# Nanobody design against a bacterial PilZ domain-containing protein

A site that mixes oily side chains with long, positively charged ones poses a chemical problem: a binder has to cover the nonpolar surface without leaving nearby charges short of water or partners. The target here, a bacterial PilZ domain-containing protein, presented such a site, mostly on β-strands, to a 112-residue nanobody. All structures and outcomes below came from structural modelling and remain unverified predictions.

Target sequence: MADSVDSMEKRRHQRRKVKITALLKMGIYLSGRGYAKDISLSGMCLVAPNLFKFIKQSQINDYLGAHIRIMFPSHALTVTGTLVRIDSAKGEGALAITNTSNDDAWQNICSG

Starting nanobody: EVQLVESGGGLVQAGGSLRLSCVASGITLNSPANAWYRQPPGNERDWVATIWDGELFYADSVKGRFTVSRDNAKNTLYLQMNSLEPEDTATYYCWDDPHQIWGQGTLVTVSS

Predicted starting complex, target first:
Amino acid sequence: MADSVDSMEKRRHQRRKVKITALLKMGIYLSGRGYAKDISLSGMCLVAPNLFKFIKQSQINDYLGAHIRIMFPSHALTVTGTLVRIDSAKGEGALAITNTSNDDAWQNICSG
Amino acid sequence: EVQLVESGGGLVQAGGSLRLSCVASGITLNSPANAWYRQPPGNERDWVATIWDGELFYADSVKGRFTVSRDNAKNTLYLQMNSLEPEDTATYYCWDDPHQIWGQGTLVTVSS
Repeated sequence: MADSVDSMEKRRHQRRKVKITALLKMGIYLSGRGYAKDISLSGMCLVAPNLFKFIKQSQINDYLGAHIRIMFPSHALTVTGTLVRIDSAKGEGALAITNTSNDDAWQNICSG
Repeated sequence: EVQLVESGGGLVQAGGSLRLSCVASGITLNSPANAWYRQPPGNERDWVATIWDGELFYADSVKGRFTVSRDNAKNTLYLQMNSLEPEDTATYYCWDDPHQIWGQGTLVTVSS
């Protein structure tokens, strides 16, 4: 049986399908609007074609690990993380979350 | 003391215009993000508009009718509301993301 720490890690990765409007910034010059299509305590997948479709296949590895800032205006909530996967054809990016402006609010959104 | 104070609300006929102001004291609004929200009677608070590092974002329901701006010299956030409709009736709140604070609100009533 999993211990309390192991059970908490499993919940951190459990994904919930959503469609939550997201404002995105990567560095000082790249910004976009999109939405989160799934979320967990530890990560999310973002759909933002105006940002991700302009990344060429040959450049994807240059962007992995980049810091990205997400604002969810419907929840007055900001999340930051690092890019771990880019699907430029679909205009999608996946990120690992490093910080939120309100961890309890994020947990509530993830649990649904 | 840190405060956000909204003003400029009132009764206006459909098709009319109002300009809301939000004056900050005890903090500076010049970076990075400020927003307007509204709470229609009997409903949850909805996002209206955000200014984030000089970029402007709008909810679909107000795009083209409302304009958010900030006057850093006056430490004031503005919302210019044009072509008002009864559905815009709500208490409007100013939000300062870095300090996680809300104003007290200003009521806008749009009559038919």

Residues are numbered sequentially along each chain, not by an antibody scheme. In the starting model, the nanobody's CDR2 loop lay across the target's Leu23, Lys25, Arg69 and Met71, while its framework met Arg33, Pro73 and Ala76, and CDR3 reached Ala76 and Thr78. Each variant was made from, and compared with, the running best, initially the starting nanobody. Mutations always refer to the binder.

Variant 1. Tyrosine in place of Glu55, leucine in place of Phe57 and tryptophan in place of Tyr58, all in CDR2, were predicted to weaken binding. Glu55 had formed a salt bridge with the target's Lys25 and a hydrogen bond to its Ser31, whereas tyrosine only rested on Gly32. Leu57 lay against the target's Leu23 and Arg33, but position 58 lost its backbone hydrogen bond to Arg33. The whole pose shifted, so the cost could not be assigned to one mutation.

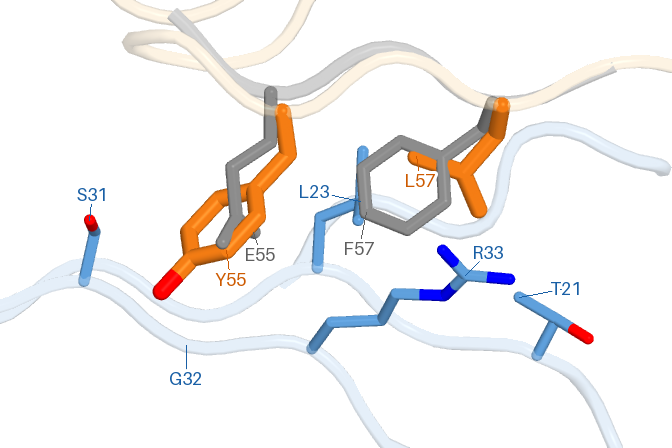
Tyrosine in place of Glu55 and leucine in place of Phe57 near the target's Leu23, Ser31, Gly32 and Arg33, with the old binder overlaid on the new pose (old side chains gray, new orange, target residues blue). Each close-up shows one of several predicted models, with close polar atoms joined by dashes; the text counts only contacts that most of the models share.

Variant 2. With isoleucine in place of Phe57 alone, the predicted effect was negative. Isoleucine kept the contact with the target's Leu23 and added Arg33, but the binder's Glu55 and Tyr58 lost their hydrogen bonds and its Trp47 left Leu23. A branched side chain may have supported these neighbours less well than a flat ring.

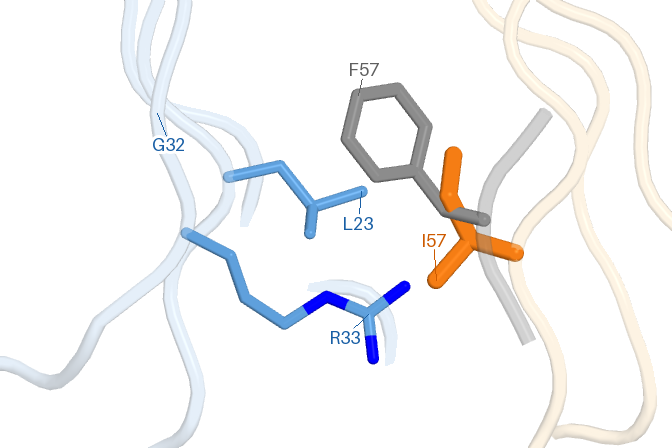
Isoleucine in place of Phe57, with the target's Leu23, Gly32 and Arg33.

Variant 3. Tyrosine in place of Glu55, paired with methionine in place of Tyr58, was predicted to be damaging. Met58 retained the hydrogen bond to the target's Arg33, which uses only the binder's backbone. Tyr55 lay against the target's Lys25 and Ser31 and hydrogen-bonded to the backbone of Ile28. Although the binder's Asp53 took up a salt bridge with Lys25, this apparently did not compensate for losing the acid at 55, the ring at 58, or both.

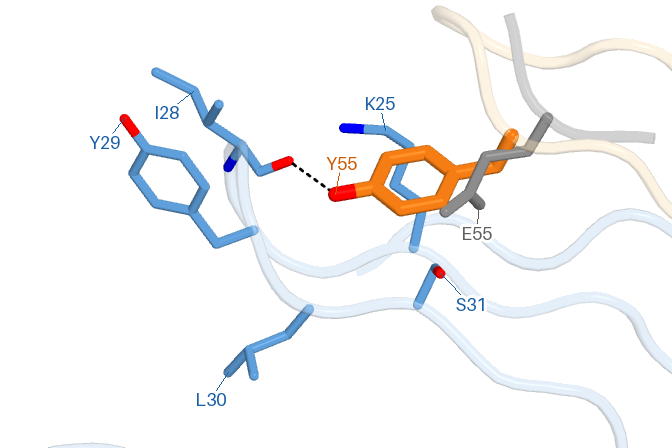
Tyrosine in place of Glu55, beside the target's Lys25, Ile28 and Ser31.

Variant 4. Glycine in place of Asp53, in CDR2, was predicted to weaken binding. The salt bridge to the target's Arg69 disappeared, and glycine merely grazed Lys25. New packing by the binder's Pro32 and Trp95 probably could not offset removing an acid from between two basic residues.

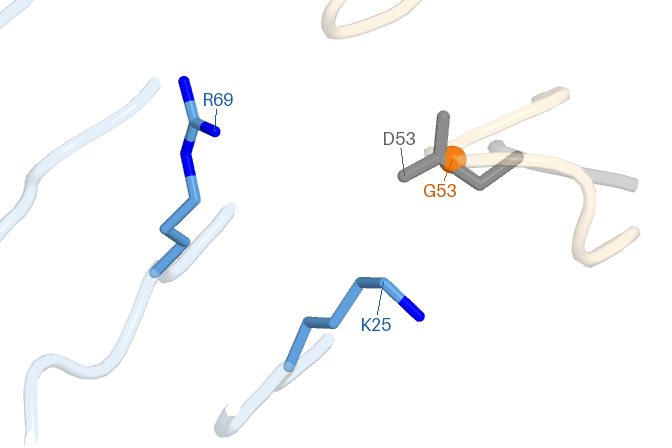
Glycine in place of Asp53, with the target's Lys25 and Arg69.

Variant 5. Leucine in place of Ala33 in CDR1, tyrosine in place of Trp52 and glycine in place of Glu55 were together predicted to be severely damaging. The model could not place this nanobody reliably. Trp52, in CDR2, had spanned the target's Leu23, Leu24, Lys25, Arg69, Ile70 and Met71, so shrinking it while deleting the charge at 55 plausibly removed too much at once.

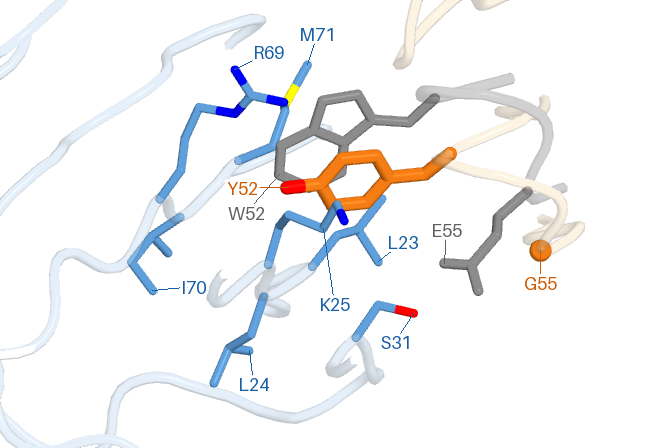
Tyrosine in place of Trp52 and glycine in place of Glu55, with the target's Leu23, Lys25, Ser31, Arg69 and Met71.

Variant 6. The predicted effect of asparagine in place of Thr50, in CDR2, and aspartate in place of Trp52 was strongly negative. No dependable complex emerged. Thr50 had only brushed the target's Leu23 and Met71, making the tryptophan the likelier loss: a small carboxylate cannot cover nonpolar surface as an indole ring does, even with basic residues nearby.

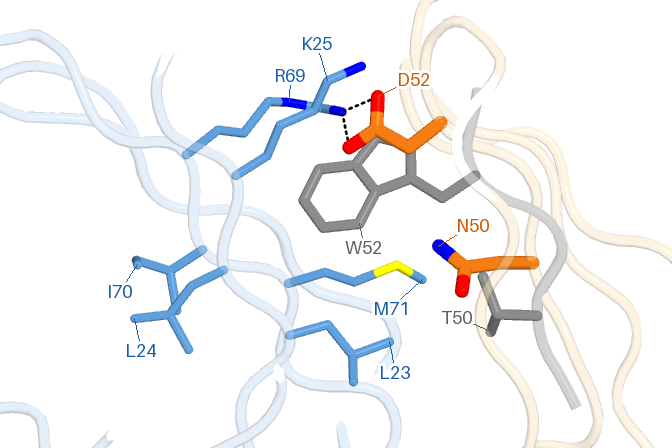
Asparagine in place of Thr50 and aspartate in place of Trp52, with the target's Leu23, Lys25, Arg69 and Met71.

Variant 7. Histidine in place of Thr50 and proline in place of Phe57 were predicted to weaken binding greatly. The binding mode became uncertain. Histidine may have crowded the space by the target's Leu23 and Met71, while proline removed the ring that had covered Leu23 and could have distorted the CDR2 backbone.

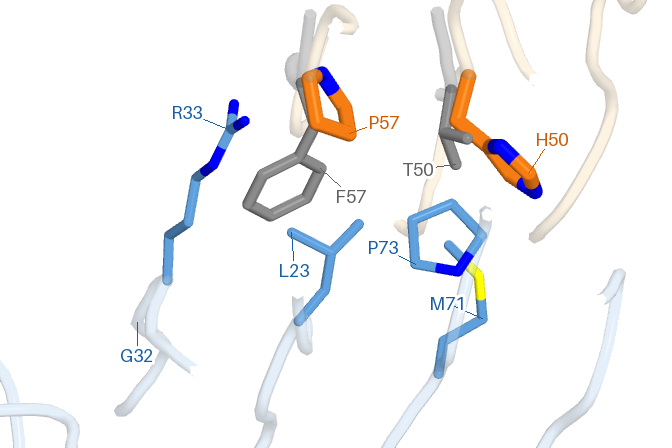
Histidine in place of Thr50 and proline in place of Phe57, with the target's Leu23, Arg33 and Met71.

Variant 8. Aspartate in place of Trp52, combined with asparagine in place of Trp95 in CDR3, was predicted to be highly damaging. Again the model settled on no trustworthy arrangement. Small polar groups had replaced both the central ring and the one resting on the target's Ala76, presumably stripping away much of the hydrophobic contact.

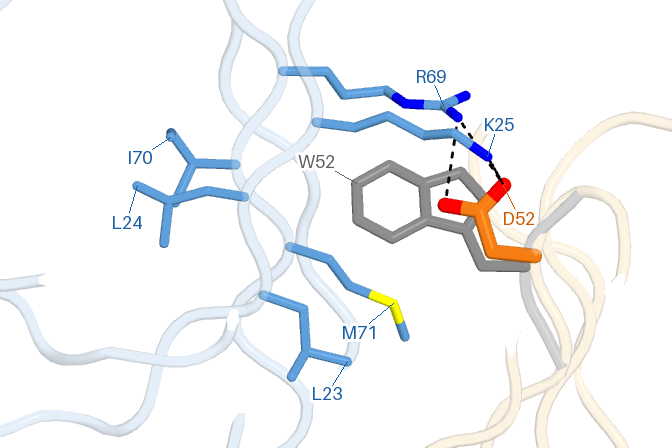
Aspartate in place of Trp52, with the target's Leu23, Lys25, Arg69, Ile70 and Met71.

Variant 9. Isoleucine in place of Ala33 was predicted to strengthen binding. Alanine had scarcely reached the target's Met71; isoleucine packed against it, and the binder's Trp95 now did too. The larger nonpolar side chain seemed to fill spare room beside the methionine. This variant became the running best.

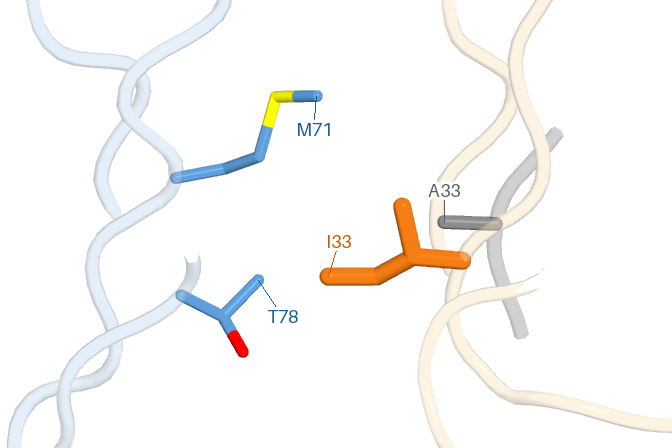
Isoleucine in place of Ala33, with the target's Met71 and Thr78.

Variant 10. Serine in place of Pro32, in CDR1, and tryptophan in place of Phe57 were predicted to be advantageous. Neither residue at 32 made a lasting contact, while the broader ring at 57 extended from the target's Leu23 to Lys25. The binder's Gln100 also gained a hydrogen bond to the target's Ser101, although Ile33 slipped off Met71 and Trp52 off Leu24. Tryptophan was the more visible contributor, but serine could have acted through loop shape. Both joined the running best.

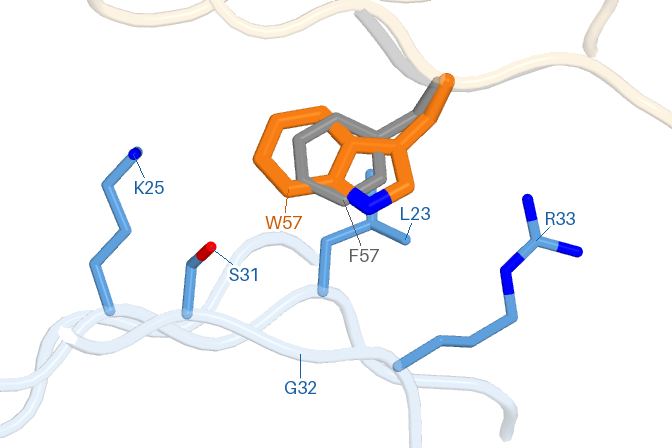
Tryptophan in place of Phe57, with the target's Leu23, Lys25, Ser31 and Arg33.

Variant 11. For arginine in place of Thr50, tyrosine in place of Glu55 and leucine in place of Asp97 in CDR3, the predicted effect was sharply negative. No credible pose was found. Removing two acids and adding a base probably suited this positively charged site poorly, and leucine could not reproduce Asp97's hydrogen bond to the target's Thr78.

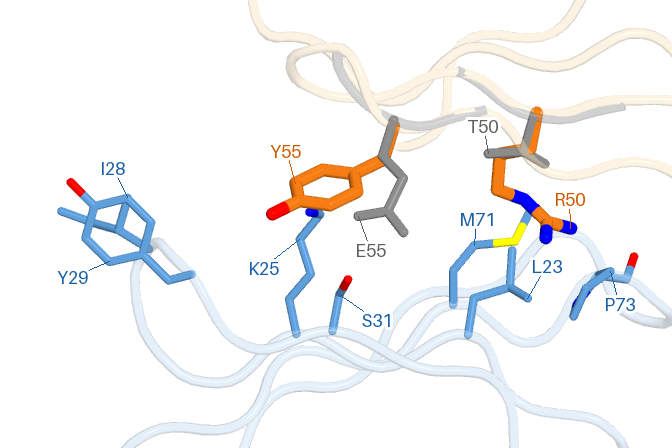
Arginine in place of Thr50 and tyrosine in place of Glu55, overlaid on the earlier design's pose near the target's Leu23, Lys25, Ser31 and Met71.

Variant 12. Glycine in place of Trp57 was predicted to weaken binding drastically. Packing from this position on the target's Leu23 and Lys25 vanished, as did the salt bridge from the binder's Glu55. New salt bridges from its Asp53 and Asp97 did not rescue the design, suggesting that extra charge pairs were no substitute for the ring.

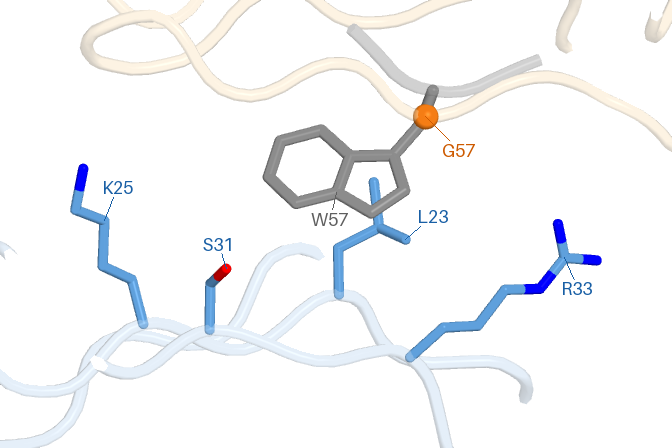
Glycine in place of Trp57, with the target's Leu23, Lys25, Ser31 and Arg33.

Variant 13. On its own, tyrosine in place of Trp52 was predicted to be damaging. It still touched the target's Lys25 and Arg69 but no longer reached Leu23, Ile70 or Met71, and the binder's Glu55 and Trp57 lost their hold on Lys25. Aromatic character alone was apparently insufficient without the indole's breadth.

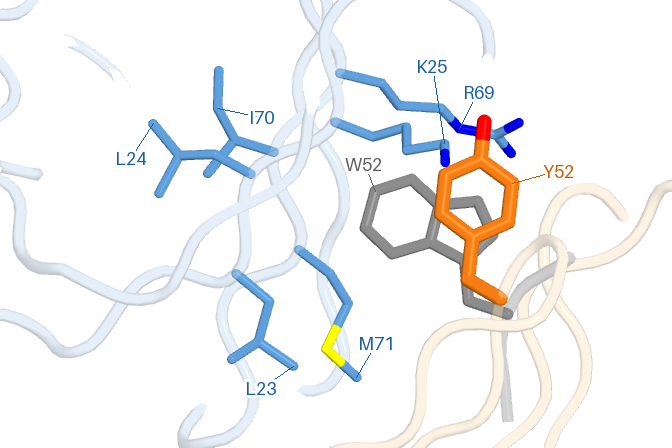
Tyrosine in place of Trp52, with the target's Leu23, Lys25, Arg69, Ile70 and Met71.

Variant 14. Aspartate in place of Glu55, threonine in place of Leu56 in CDR2 and glutamate in place of Asp97 had a positive predicted effect. The shorter Asp55 kept its bonds to the target's Lys25 and Ser31, and position 56 stayed off the interface. The longer Glu97 held on to the target's Thr78 while adding a salt bridge to Arg69, and the binder's Ile33 again packed on Met71. Glutamate's extra reach was a plausible cause, though it was not tested alone. All three entered the running best.

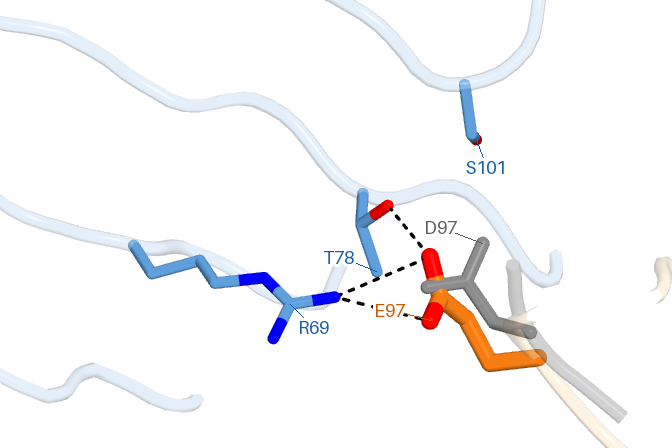
Glutamate in place of Asp97, with the target's Arg69, Thr78 and Ser101.

Variant 15. Methionine in place of Ile33 and threonine in place of Gln100, in CDR3, were predicted to weaken binding. Methionine still packed on the target's Met71, while threonine lost glutamine's faint contact with Ala76 and Ser101. The target's Arg69 switched its salt bridge from the binder's Glu97 to Asp53. These small differences did not clearly explain the result.

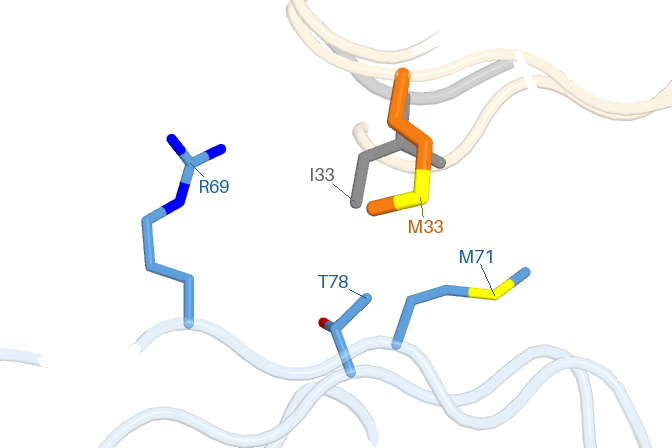
Methionine in place of Ile33, with the target's Arg69, Met71 and Thr78.

Variant 16. Serine in place of both Ile33 and Trp57 was predicted to be very damaging. The binder's Ser33 hardly reached the target's Met71. Ser57 still met Leu23 but not the target's Ser31 or Arg33, which the tryptophan had by then come to cover. Small polar side chains probably left both patches underpacked.

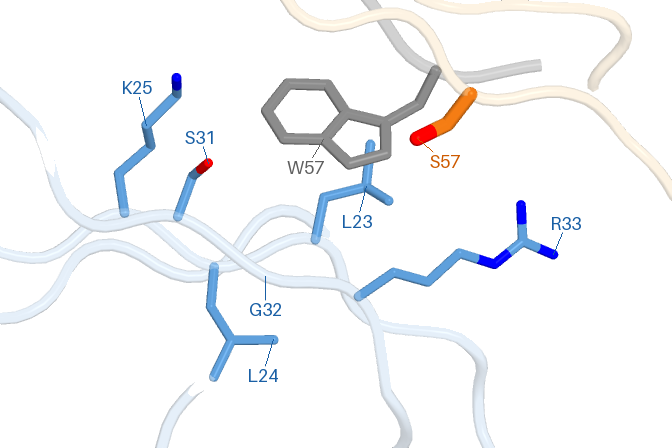
Serine in place of Trp57, with the target's Leu23, Lys25, Ser31 and Arg33.

Variant 17. With tyrosine in place of Trp95, the predicted effect was negative. Tyrosine stayed on the target's Ala76 and added a hydrogen bond to its backbone, but lost Met71. The new bond seemed to be worth less than the nonpolar contact it replaced.

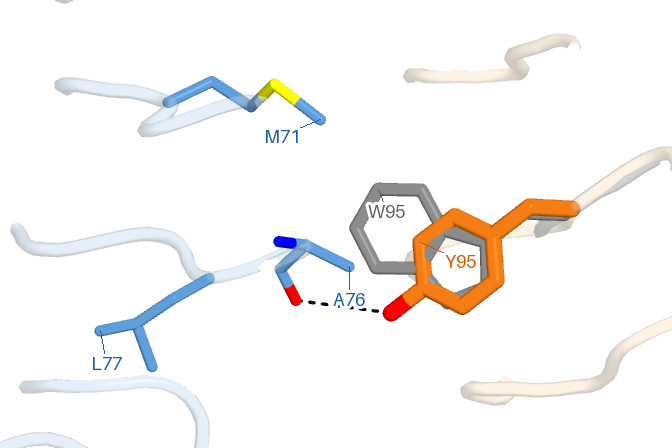
Tyrosine in place of Trp95, with the target's Met71, Ala76 and Leu77.

The best design overall was variant 14, carrying Ser32, Ile33, Asp55, Thr56, Trp57 and Glu97. It was predicted to bind far more strongly than the starting nanobody, with a confidently modelled interface.

Final nanobody: EVQLVESGGGLVQAGGSLRLSCVASGITLNSSINAWYRQPPGNERDWVATIWDGDTWYADSVKGRFTVSRDNAKNTLYLQMNSLEPEDTATYYCWDEPHQIWGQGTLVTVSS

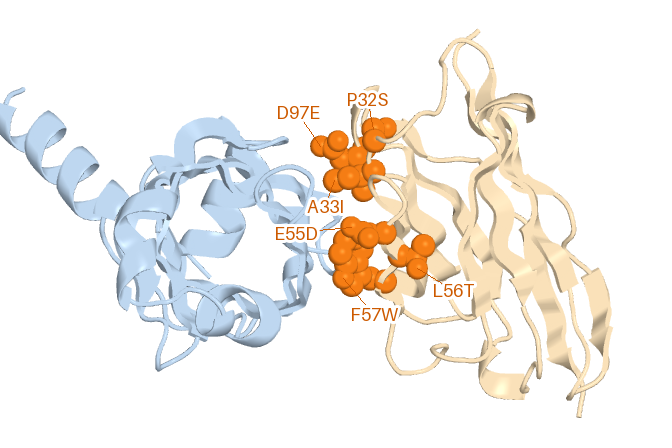
The final complex, with the target pale blue, the binder pale orange and side chains that differ from the start as orange spheres.

Against this target, the predictions favored broad nonpolar packing bordered by acids. They preferred tryptophan at binder position 52, over the target's Leu23, Lys25 and Arg69; at 57, over its Leu23, Ser31 and Arg33; and at 95, over its Met71 and Ala76. Isoleucine at binder position 33 completed the packing on Met71. Around this core, they favored keeping Asp53, with an acid at 55 for the target's Lys25 and Ser31 and glutamate at 97 for its Arg69 and Thr78. The framework's Tyr37, Trp47, Asp60 and Trp102 also contacted the target but were never varied.

The predictions argued against shrinking the three preferred tryptophans, even to tyrosine at 52 or 95, and against exchanging the acids for neutral residues. Replacing Thr50 also looked risky, although it was only tried alongside other mutations. A new hydrogen bond or salt bridge was not predicted to repay the loss of aromatic packing.